Engineer: The target is an acyl carrier protein from the PVC group: MTEEKLESRLKKMVVRRLFMKIDPDSIDAGKSLVDDYGVDSVSLLELVVGLEEEFGIKVEDQEFDVNNFRTIEALAEFVRSKQQPS
The starting minibinder is: MSEREREELKLEEFERFLIALGEYVERRVERELPGGSPEERRELARRLRSLAYKFFLALLEEQ

This is the structural model for those sequences.
Amino acid sequence: MTEEKLESRLKKMVVRRLFMKIDPDSIDAGKSLVDDYGVDSVSLLELVVGLEEEFGIKVEDQEFDVNNFRTIEALAEFVRSKQQPS
Amino acid sequence: MSEREREELKLEEFERFLIALGEYVERRVERELPGGSPEERRELARRLRSLAYKFFLALLEEQ
């Protein structure tokens, strides 16, 4: 999946799962979901669950660091890192 | 804002977090473990609370 399509898909997921009343395309991928869009800690947990369900990945407990999920860019990097074969 | 007022706001945030977390955990457990055993339901709930608490503490420290 290309980076452009991944970020667009993630913006849609965030809006859908958190029931946000904004256009997904209006989300700035580099801005903090917490500081700039008001996402709280329980909502961040829902987004992590969403990543697991949407992308078929598993987030391990040691990977549960808010900085991995604070921006659309961070979410995309995390997904890419989990989809690489090891 | 006084130190006392700042502490009262943090307590209010924590109380709202606990309420939201309880509601979220209930919905999630029912969605993922419909008819699950009490032990399975408690384990999922515990994991969700632990993870949410990590996020809450991290965000609180940024104040």
């Amino acid at each position: 999946m290309t980076e452009e399509k991944l970020e667009s898909r993630l913006k849609k997921m965030v809006v859908r799962r958190l029931f946000m009343k904004i256009d997904p395309d209006s989300i700035d991928a580099g801005k903090s979901l917490v500081d700039d869009y008001g996402v709280d800690s329980v909502s961040l947990l829902e987004l992590v669950v969403g990543l697991e369900e949407e992308f078929g990945i598993k987030v391990e407990d040691q990977e549960f660091d808010v900085n991995n999920f604070r921006t659309i860019e961070a979410l995309a990097e995390f997904v890419r890192s989990k989809q690489q074969p090891s | 804002m006084s130190e006392r007022e700042r502490e009262e706001l943090k307590l209010e945030e924590f109380e709202r977090f606990l309420i939201a977390l309880g509601e979220y955990v209930e919905r999630r457990v029912e969605r993922e473990l419909p008819g699950g055993s009490p032990e399975e339901r408690r384990e999922l709930a515990r994991r969700l609370r632990s993870l949410a608490y990590k996020f809450f503490l991290a965000l609180l420290e940024e104040q």

Analyst: All structures and effects on binding here come from computation, not from experiment.

Engineer: Tighter or looser binding after F17L+L48W in the binder?

Analyst: Much looser, by prediction. In the starting design, our template, F17 rests on target V42 and L48 on target L45. The mutant cannot be placed reliably, so its contacts are unknown and neither replacement can be blamed alone.

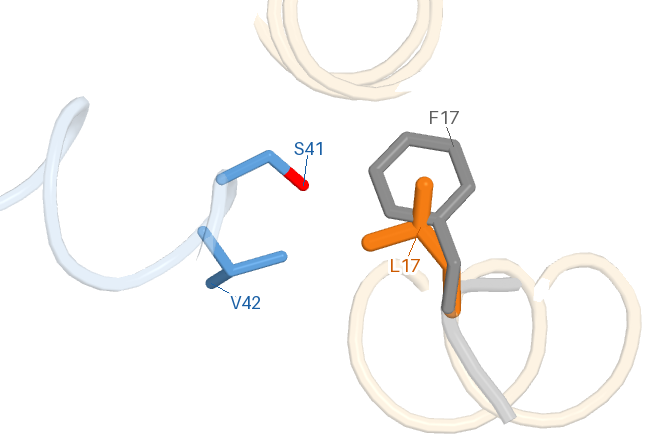
F17L overlaid on the template's pose near target S41 and V42, with the old side chain gray, the new one orange and target residues blue. Dashes in these pictures mark polar contacts in a single prediction; the text counts only contacts that most of the models share.

Engineer: Does A20V+Y24F leave binding unchanged?

Analyst: No, predicted binding goes down. Binder A20 only grazes target V42, while Y24 lies against target V42, L45 and E46 and hydrogen-bonds to E46. Phenylalanine lacks the hydroxyl for that bond, a possible cause, though the mutant's pose is uncertain.

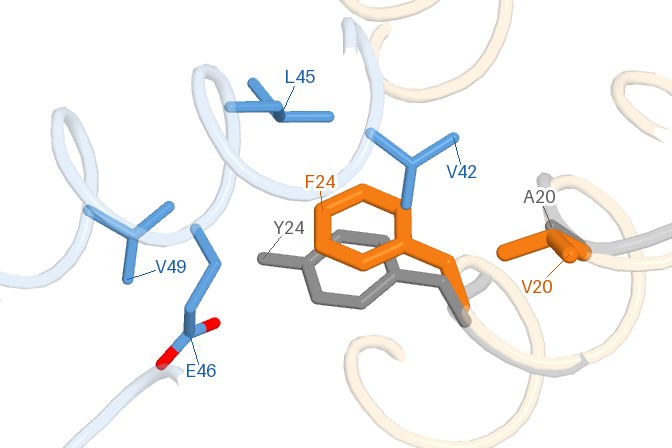
A20V+Y24F overlaid on the template's pose, with target V42, L45, E46 and V49.

Engineer: Does A20I+Y24L tend to improve or spoil binding?

Analyst: It tends to spoil it in the model. Leucine at binder position 24 gives up both ring and hydroxyl, and isoleucine adds bulk near target V42. With no dependable pose, either could be responsible.

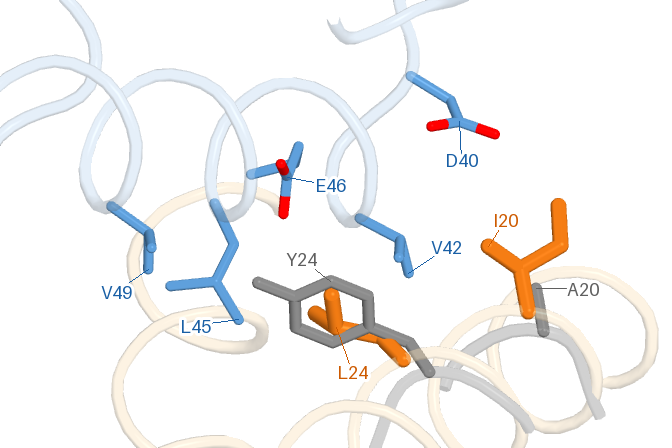
A20I+Y24L overlaid on the template's pose, with target D40, V42, L45, E46 and V49.

Engineer: Does R47L impair binding?

Analyst: Yes, predicted binding is badly impaired. Binder R47 forms a salt bridge with target D61, despite lying near the positive target K58. Leucine cannot pair with an acid, which probably matters, although no clear pose emerges to confirm it.

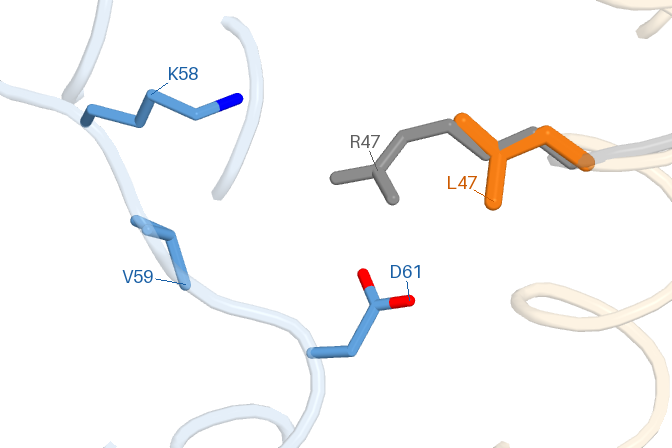
R47L overlaid on the template's pose, with target K58, V59 and D61.

Engineer: Is the F56I mutant a stronger binder?

Analyst: No, it is predicted to be weaker. Binder F56 only brushes target S41, and the mutant's placement is unresolved, so the contacts do not explain the loss.

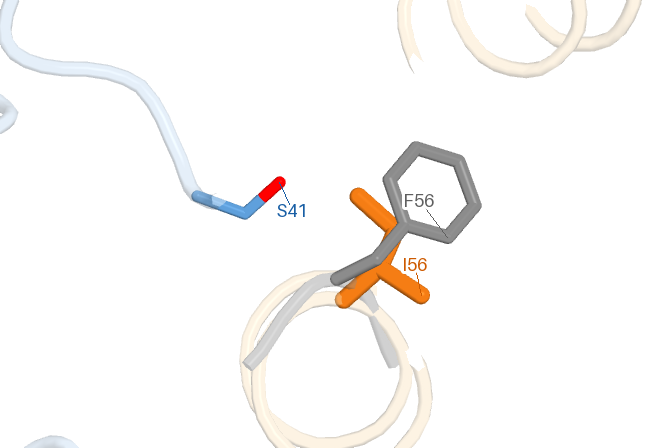
F56I overlaid on the template's pose, beside target S41.

Engineer: Tighter or looser after F17Y+F56M?

Analyst: Looser, as modelled. Tyrosine adds a polar hydroxyl where binder F17 meets the nonpolar target V42, and methionine removes the ring near target S41. Either might hurt, but there is no trustworthy pose to inspect.

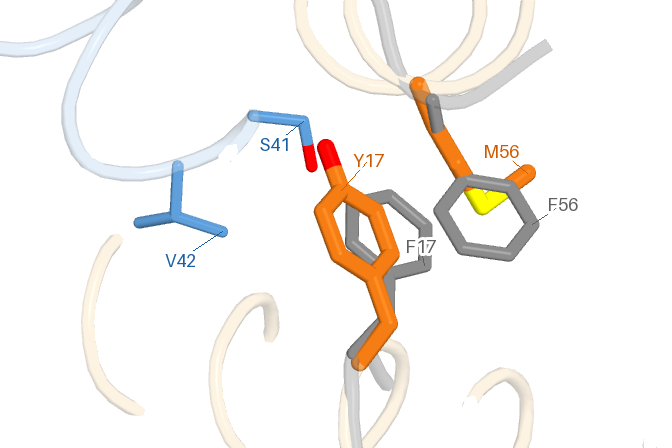
F17Y+F56M overlaid on the template's pose, with target S41 and V42.

Engineer: Does E32R leave binding unchanged?

Analyst: No, predicted binding goes up sharply. Binder E32 sits near target E53, acid against acid, whereas R32 forms a salt bridge with it. Turning repulsion into attraction is the likely reason. Elsewhere, binder L51 gains target V48, and target F64 trades contact with binder F55 for K54. This mutant becomes the template.

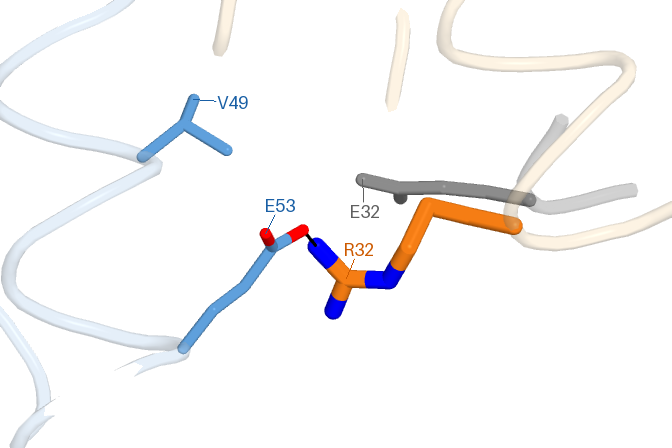
E32R with target V49 and E53.

Engineer: Does G22D+A52G tend to improve or spoil binding?

Analyst: It is predicted to improve it. Binder position 22 has no lasting target contact before or after, and position 52 only skims target S41 and L45 either way. The contacts leave the gain unexplained. Both replacements join the template.

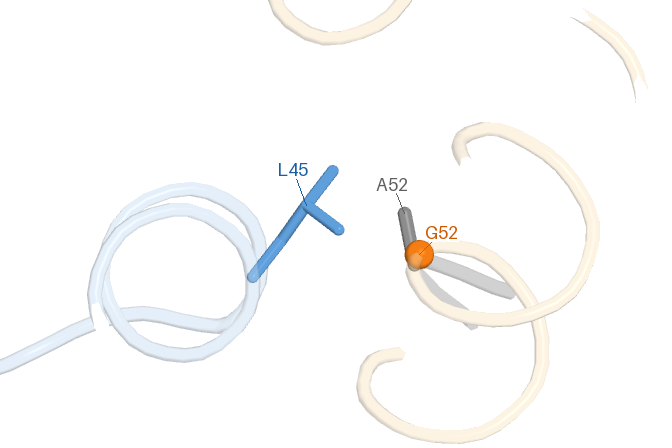
A52G beside target L45.

Engineer: Does L51F+F56Y impair binding?

Analyst: Yes, computed binding is impaired. Binder L51 nestles against target L45, V48 and F64; phenylalanine loses V48, and binder R47 loses its contact with F64. Binder Y56, like F56, hardly meets target S41. The ring at 51 may fit less well, but its effect is not isolated.

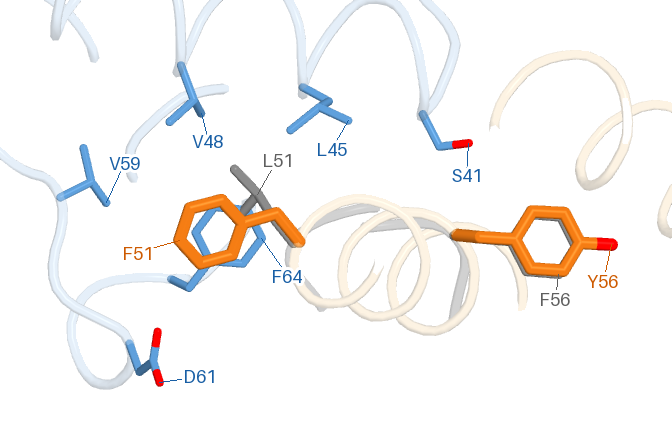
L51F+F56Y with target S41, L45, V48, V59, D61 and F64.

Engineer: Is the E3P mutant a stronger binder?

Analyst: No, it is expected to bind about as well. Neither residue at binder position 3 engages the target steadily, and proline is often tolerated at the start of a helix. The template keeps E3.

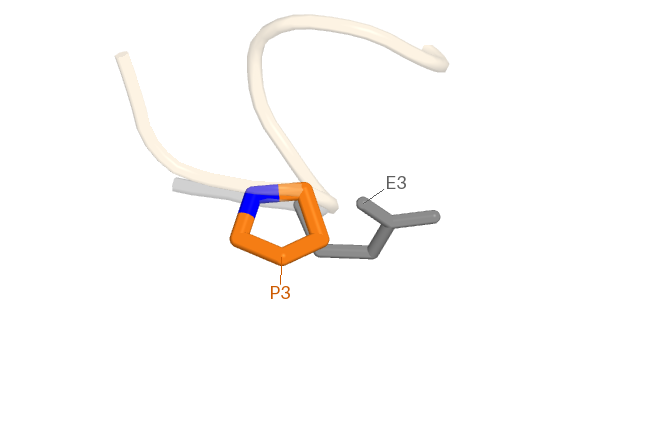
E3P, with no target residue near enough to draw.

Engineer: Tighter or looser after R28V+L44E?

Analyst: Tighter, by prediction. Binder R28 bridges to target E46 and E53 but lies near the positive target R17. Valine keeps only the packing on target V49. Binder position 44, formerly without steady contact, now puts an acid near target E52, so the charges offer no simple explanation. Packing also shifts: binder F17 gains target S41 and Y24 gains V49, while binder L48 and L51 loosen from target L45 and V48, respectively. Both replacements enter the template, with the credit unassigned.

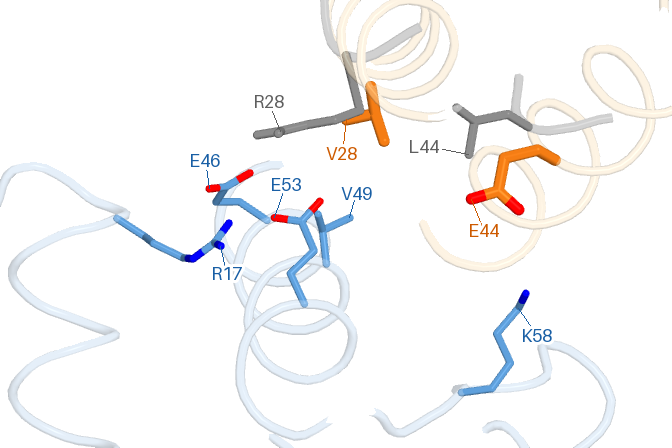
R28V+L44E with target R17, E46, V49, E53 and K58.

Engineer: Does V28L+R47D leave binding unchanged?

Analyst: No, modelled binding falls steeply. In this template, binder R47 forms a salt bridge with target E52, leans on target K58 and hydrogen-bonds to the target's V59 backbone. Aspartate holds none of these. Binder L28 still touches target V49, so the short, acidic side chain at 47 is the likelier cause.

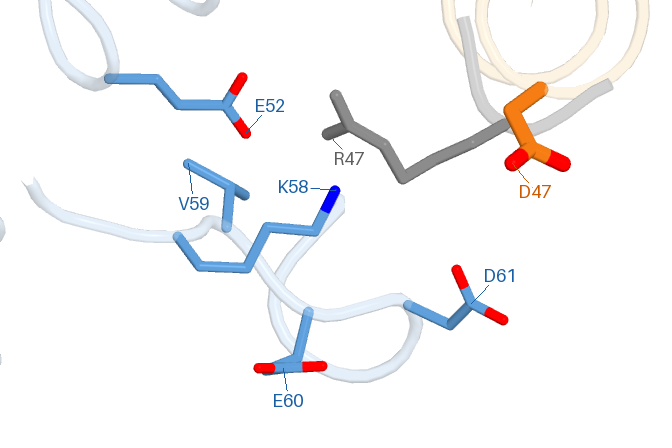
R47D with target E52, K58, V59, E60 and D61.

Engineer: Does A20G+L48K tend to improve or spoil binding?

Analyst: It tends to spoil it in the prediction. Binder L48 lightly touches target L45 and V49; lysine packs against both and bridges to target E52. However, binder R47 switches from E52 to target E60 and D61, and binder S50 loses its hydrogen bond to D61. The lysine may compete with R47. Alternatively, binder G20, which still grazes target V42, may destabilize its helix.

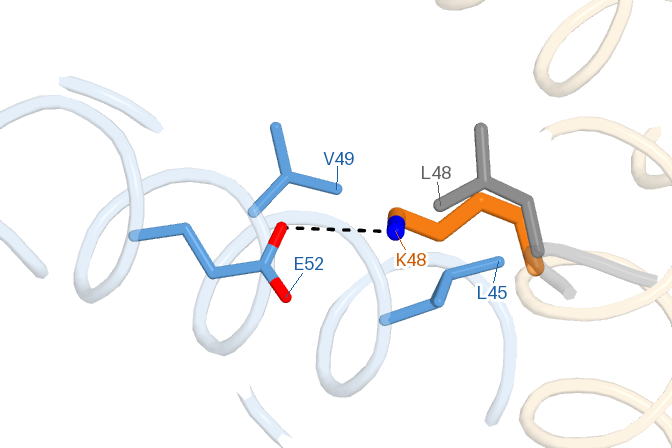
L48K with target L45, V49 and E52.

Engineer: Does R47E+L48F impair binding?

Analyst: Yes, severely, as computed. Binder E47 retains only a faint touch on target K58, losing arginine's bonds to target E52 and V59. Binder F48 packs more fully on target L45 and V49 than leucine does, but that apparently cannot offset reversing the charge at 47.

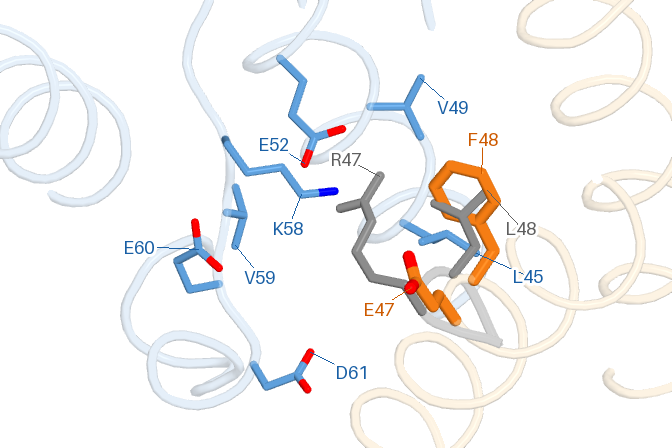
R47E+L48F with target L45, V49, E52, K58, V59, E60 and D61.

Engineer: Is the L21W+L48M mutant a stronger binder?

Analyst: No, it is predicted to be far weaker. Binder position 21 goes from skimming target V42 and L45 to pressing on L45, while M48 keeps just a light touch on target V49. Binder Y24 loses V42, L45 and its hydrogen bond to target E46, suggesting that the bulky tryptophan displaces it.

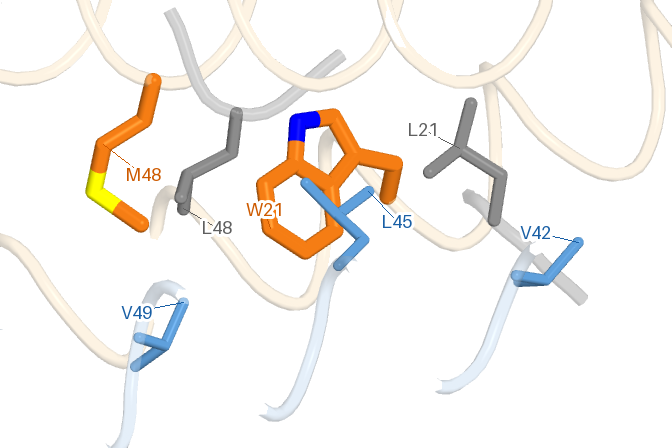
L21W+L48M with target V42, L45 and V49.

Engineer: Tighter or looser after R32Y+R47L?

Analyst: Far looser in the model. Binder R32 bridges to target E52 and E53, and R47 to E52. Their neutral replacements rest on target K58 and D61, respectively. The pose shifts, and binder Y24 loses target V42 and E46. The arginines plausibly hold the binder in register.

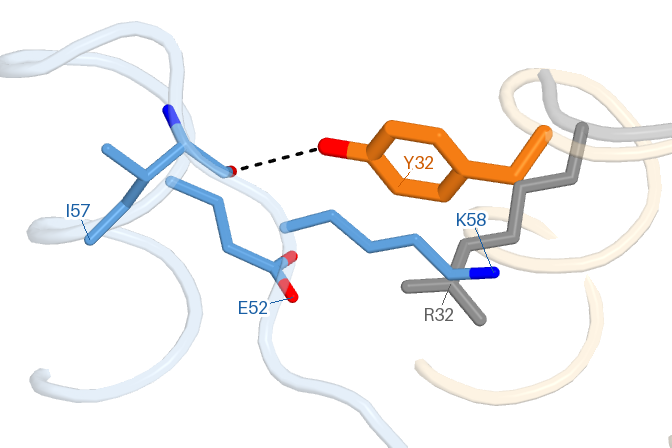
R32Y with target E52, I57 and K58, the template overlaid on the mutant's pose.

Engineer: Does V28W+R32Y leave binding unchanged?

Analyst: No, predicted binding goes down. Binder W28 sits on target V49 as valine does. Binder Y32 touches and hydrogen-bonds to target E53 but cannot make arginine's salt bridges, and binder R31 loses its own bridge to E53. A new bridge from binder E44 to target K58 seems insufficient compensation.

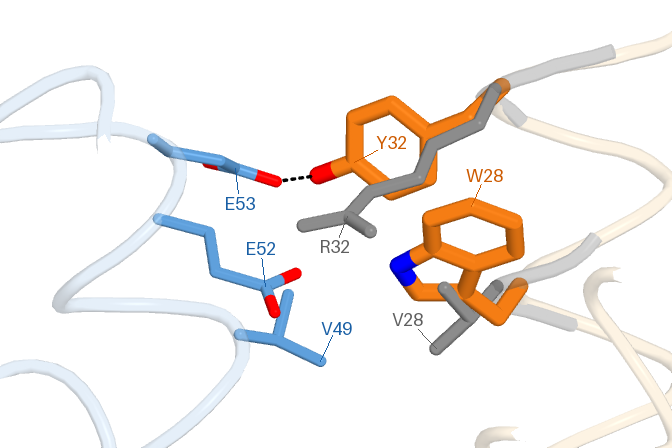
V28W+R32Y with target V49, E52 and E53.

Engineer: Does R32Y+F55A tend to improve or spoil binding?

Analyst: It is expected to spoil it. Binder F55 fills a largely hydrophobic site formed by target S41, L44, L45, V48, F64, V66 and F69, of which alanine reaches only S41, L44 and F64. Binder Y32 again offers target E53 a hydrogen bond instead of a salt bridge. Both changes may contribute.

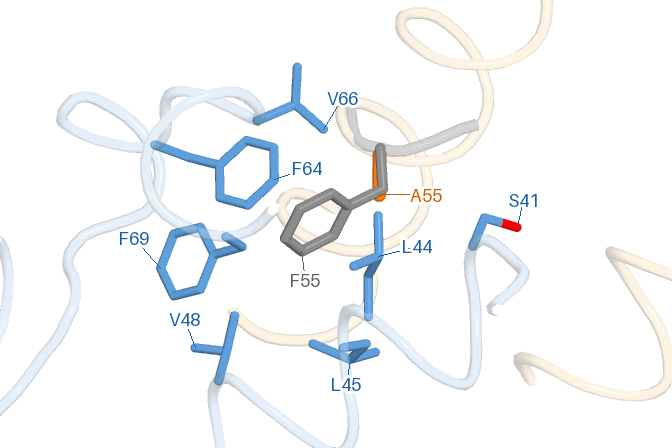
F55A with target S41, L44, L45, V48, F64, V66 and F69.

Engineer: Does Y24M+F55N impair binding?

Analyst: Yes, predicted binding is greatly impaired. Binder M24 keeps tyrosine's packing partners but loses the hydrogen bond to target E46. Binder N55 bonds to the backbone of target S41 yet gives up target L45, V48, V66 and F69. A small polar amide probably suits that greasy site poorly, though the two effects cannot be separated.

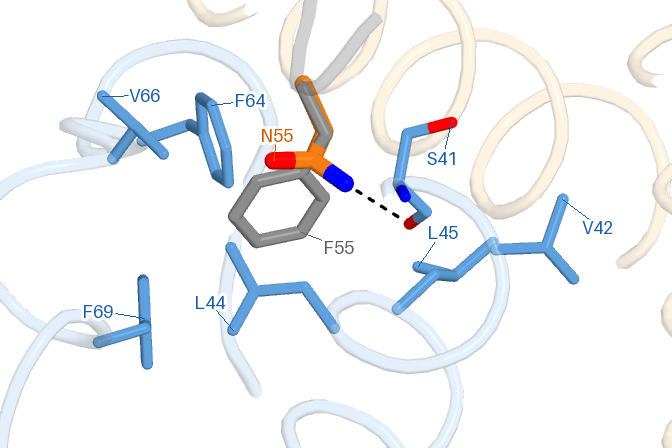
F55N with target S41, V42, L44, L45, F64, V66 and F69.

Engineer: Which design is best overall?

Analyst: The template carrying G22D+R28V+E32R+L44E+A52G, which has a confidently modelled interface and is predicted to bind far better than the start: MSEREREELKLEEFERFLIALDEYVERVVERRLPGGSPEERREEARRLRSLGYKFFLALLEEQ

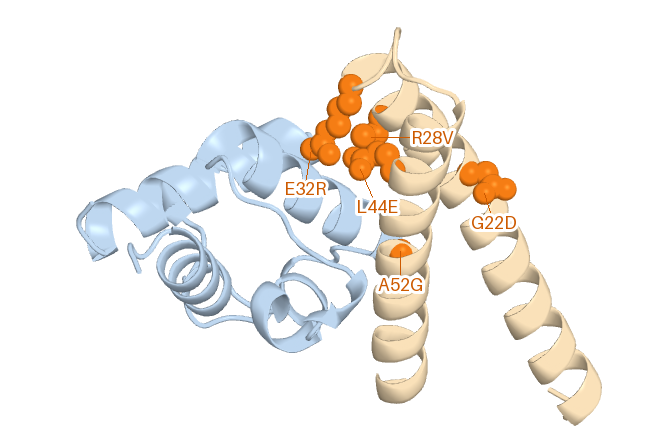
The final complex, with the target pale blue, the binder pale orange and side chains that differ from the start as orange spheres.

Engineer: What does this target want from a binder?

Analyst: The predictions favor a hydrophobic center bordered by complementary charges. The clearest evidence, from single replacements, supports arginine at binder positions 32 and 47. In the final model both pair with target E52, and R32 also with E53. Binder R31, R46 and E62 add bridges to target E53, D61 and R70, respectively, though they are never varied.

In the center, the predictions favor a large nonpolar ring at binder position 55, among target L44, L45, V48, F64, V66 and F69, with leucine at 51 alongside. Tyrosine suits binder position 24, covering target V42 and L45 while bonding to E46. Binder F17 and V28 cover target V42 and V49. These preferences rest on paired replacements and are less certain.

They disfavor acids at binder positions 32 and 47, neutral substitutes for those arginines, a small or polar residue at 55, and bulk at 21 that could crowd Y24. Every mutant replacing binder A20, L48 or F56 also fares worse, so a light contact does not mean a position is free to change.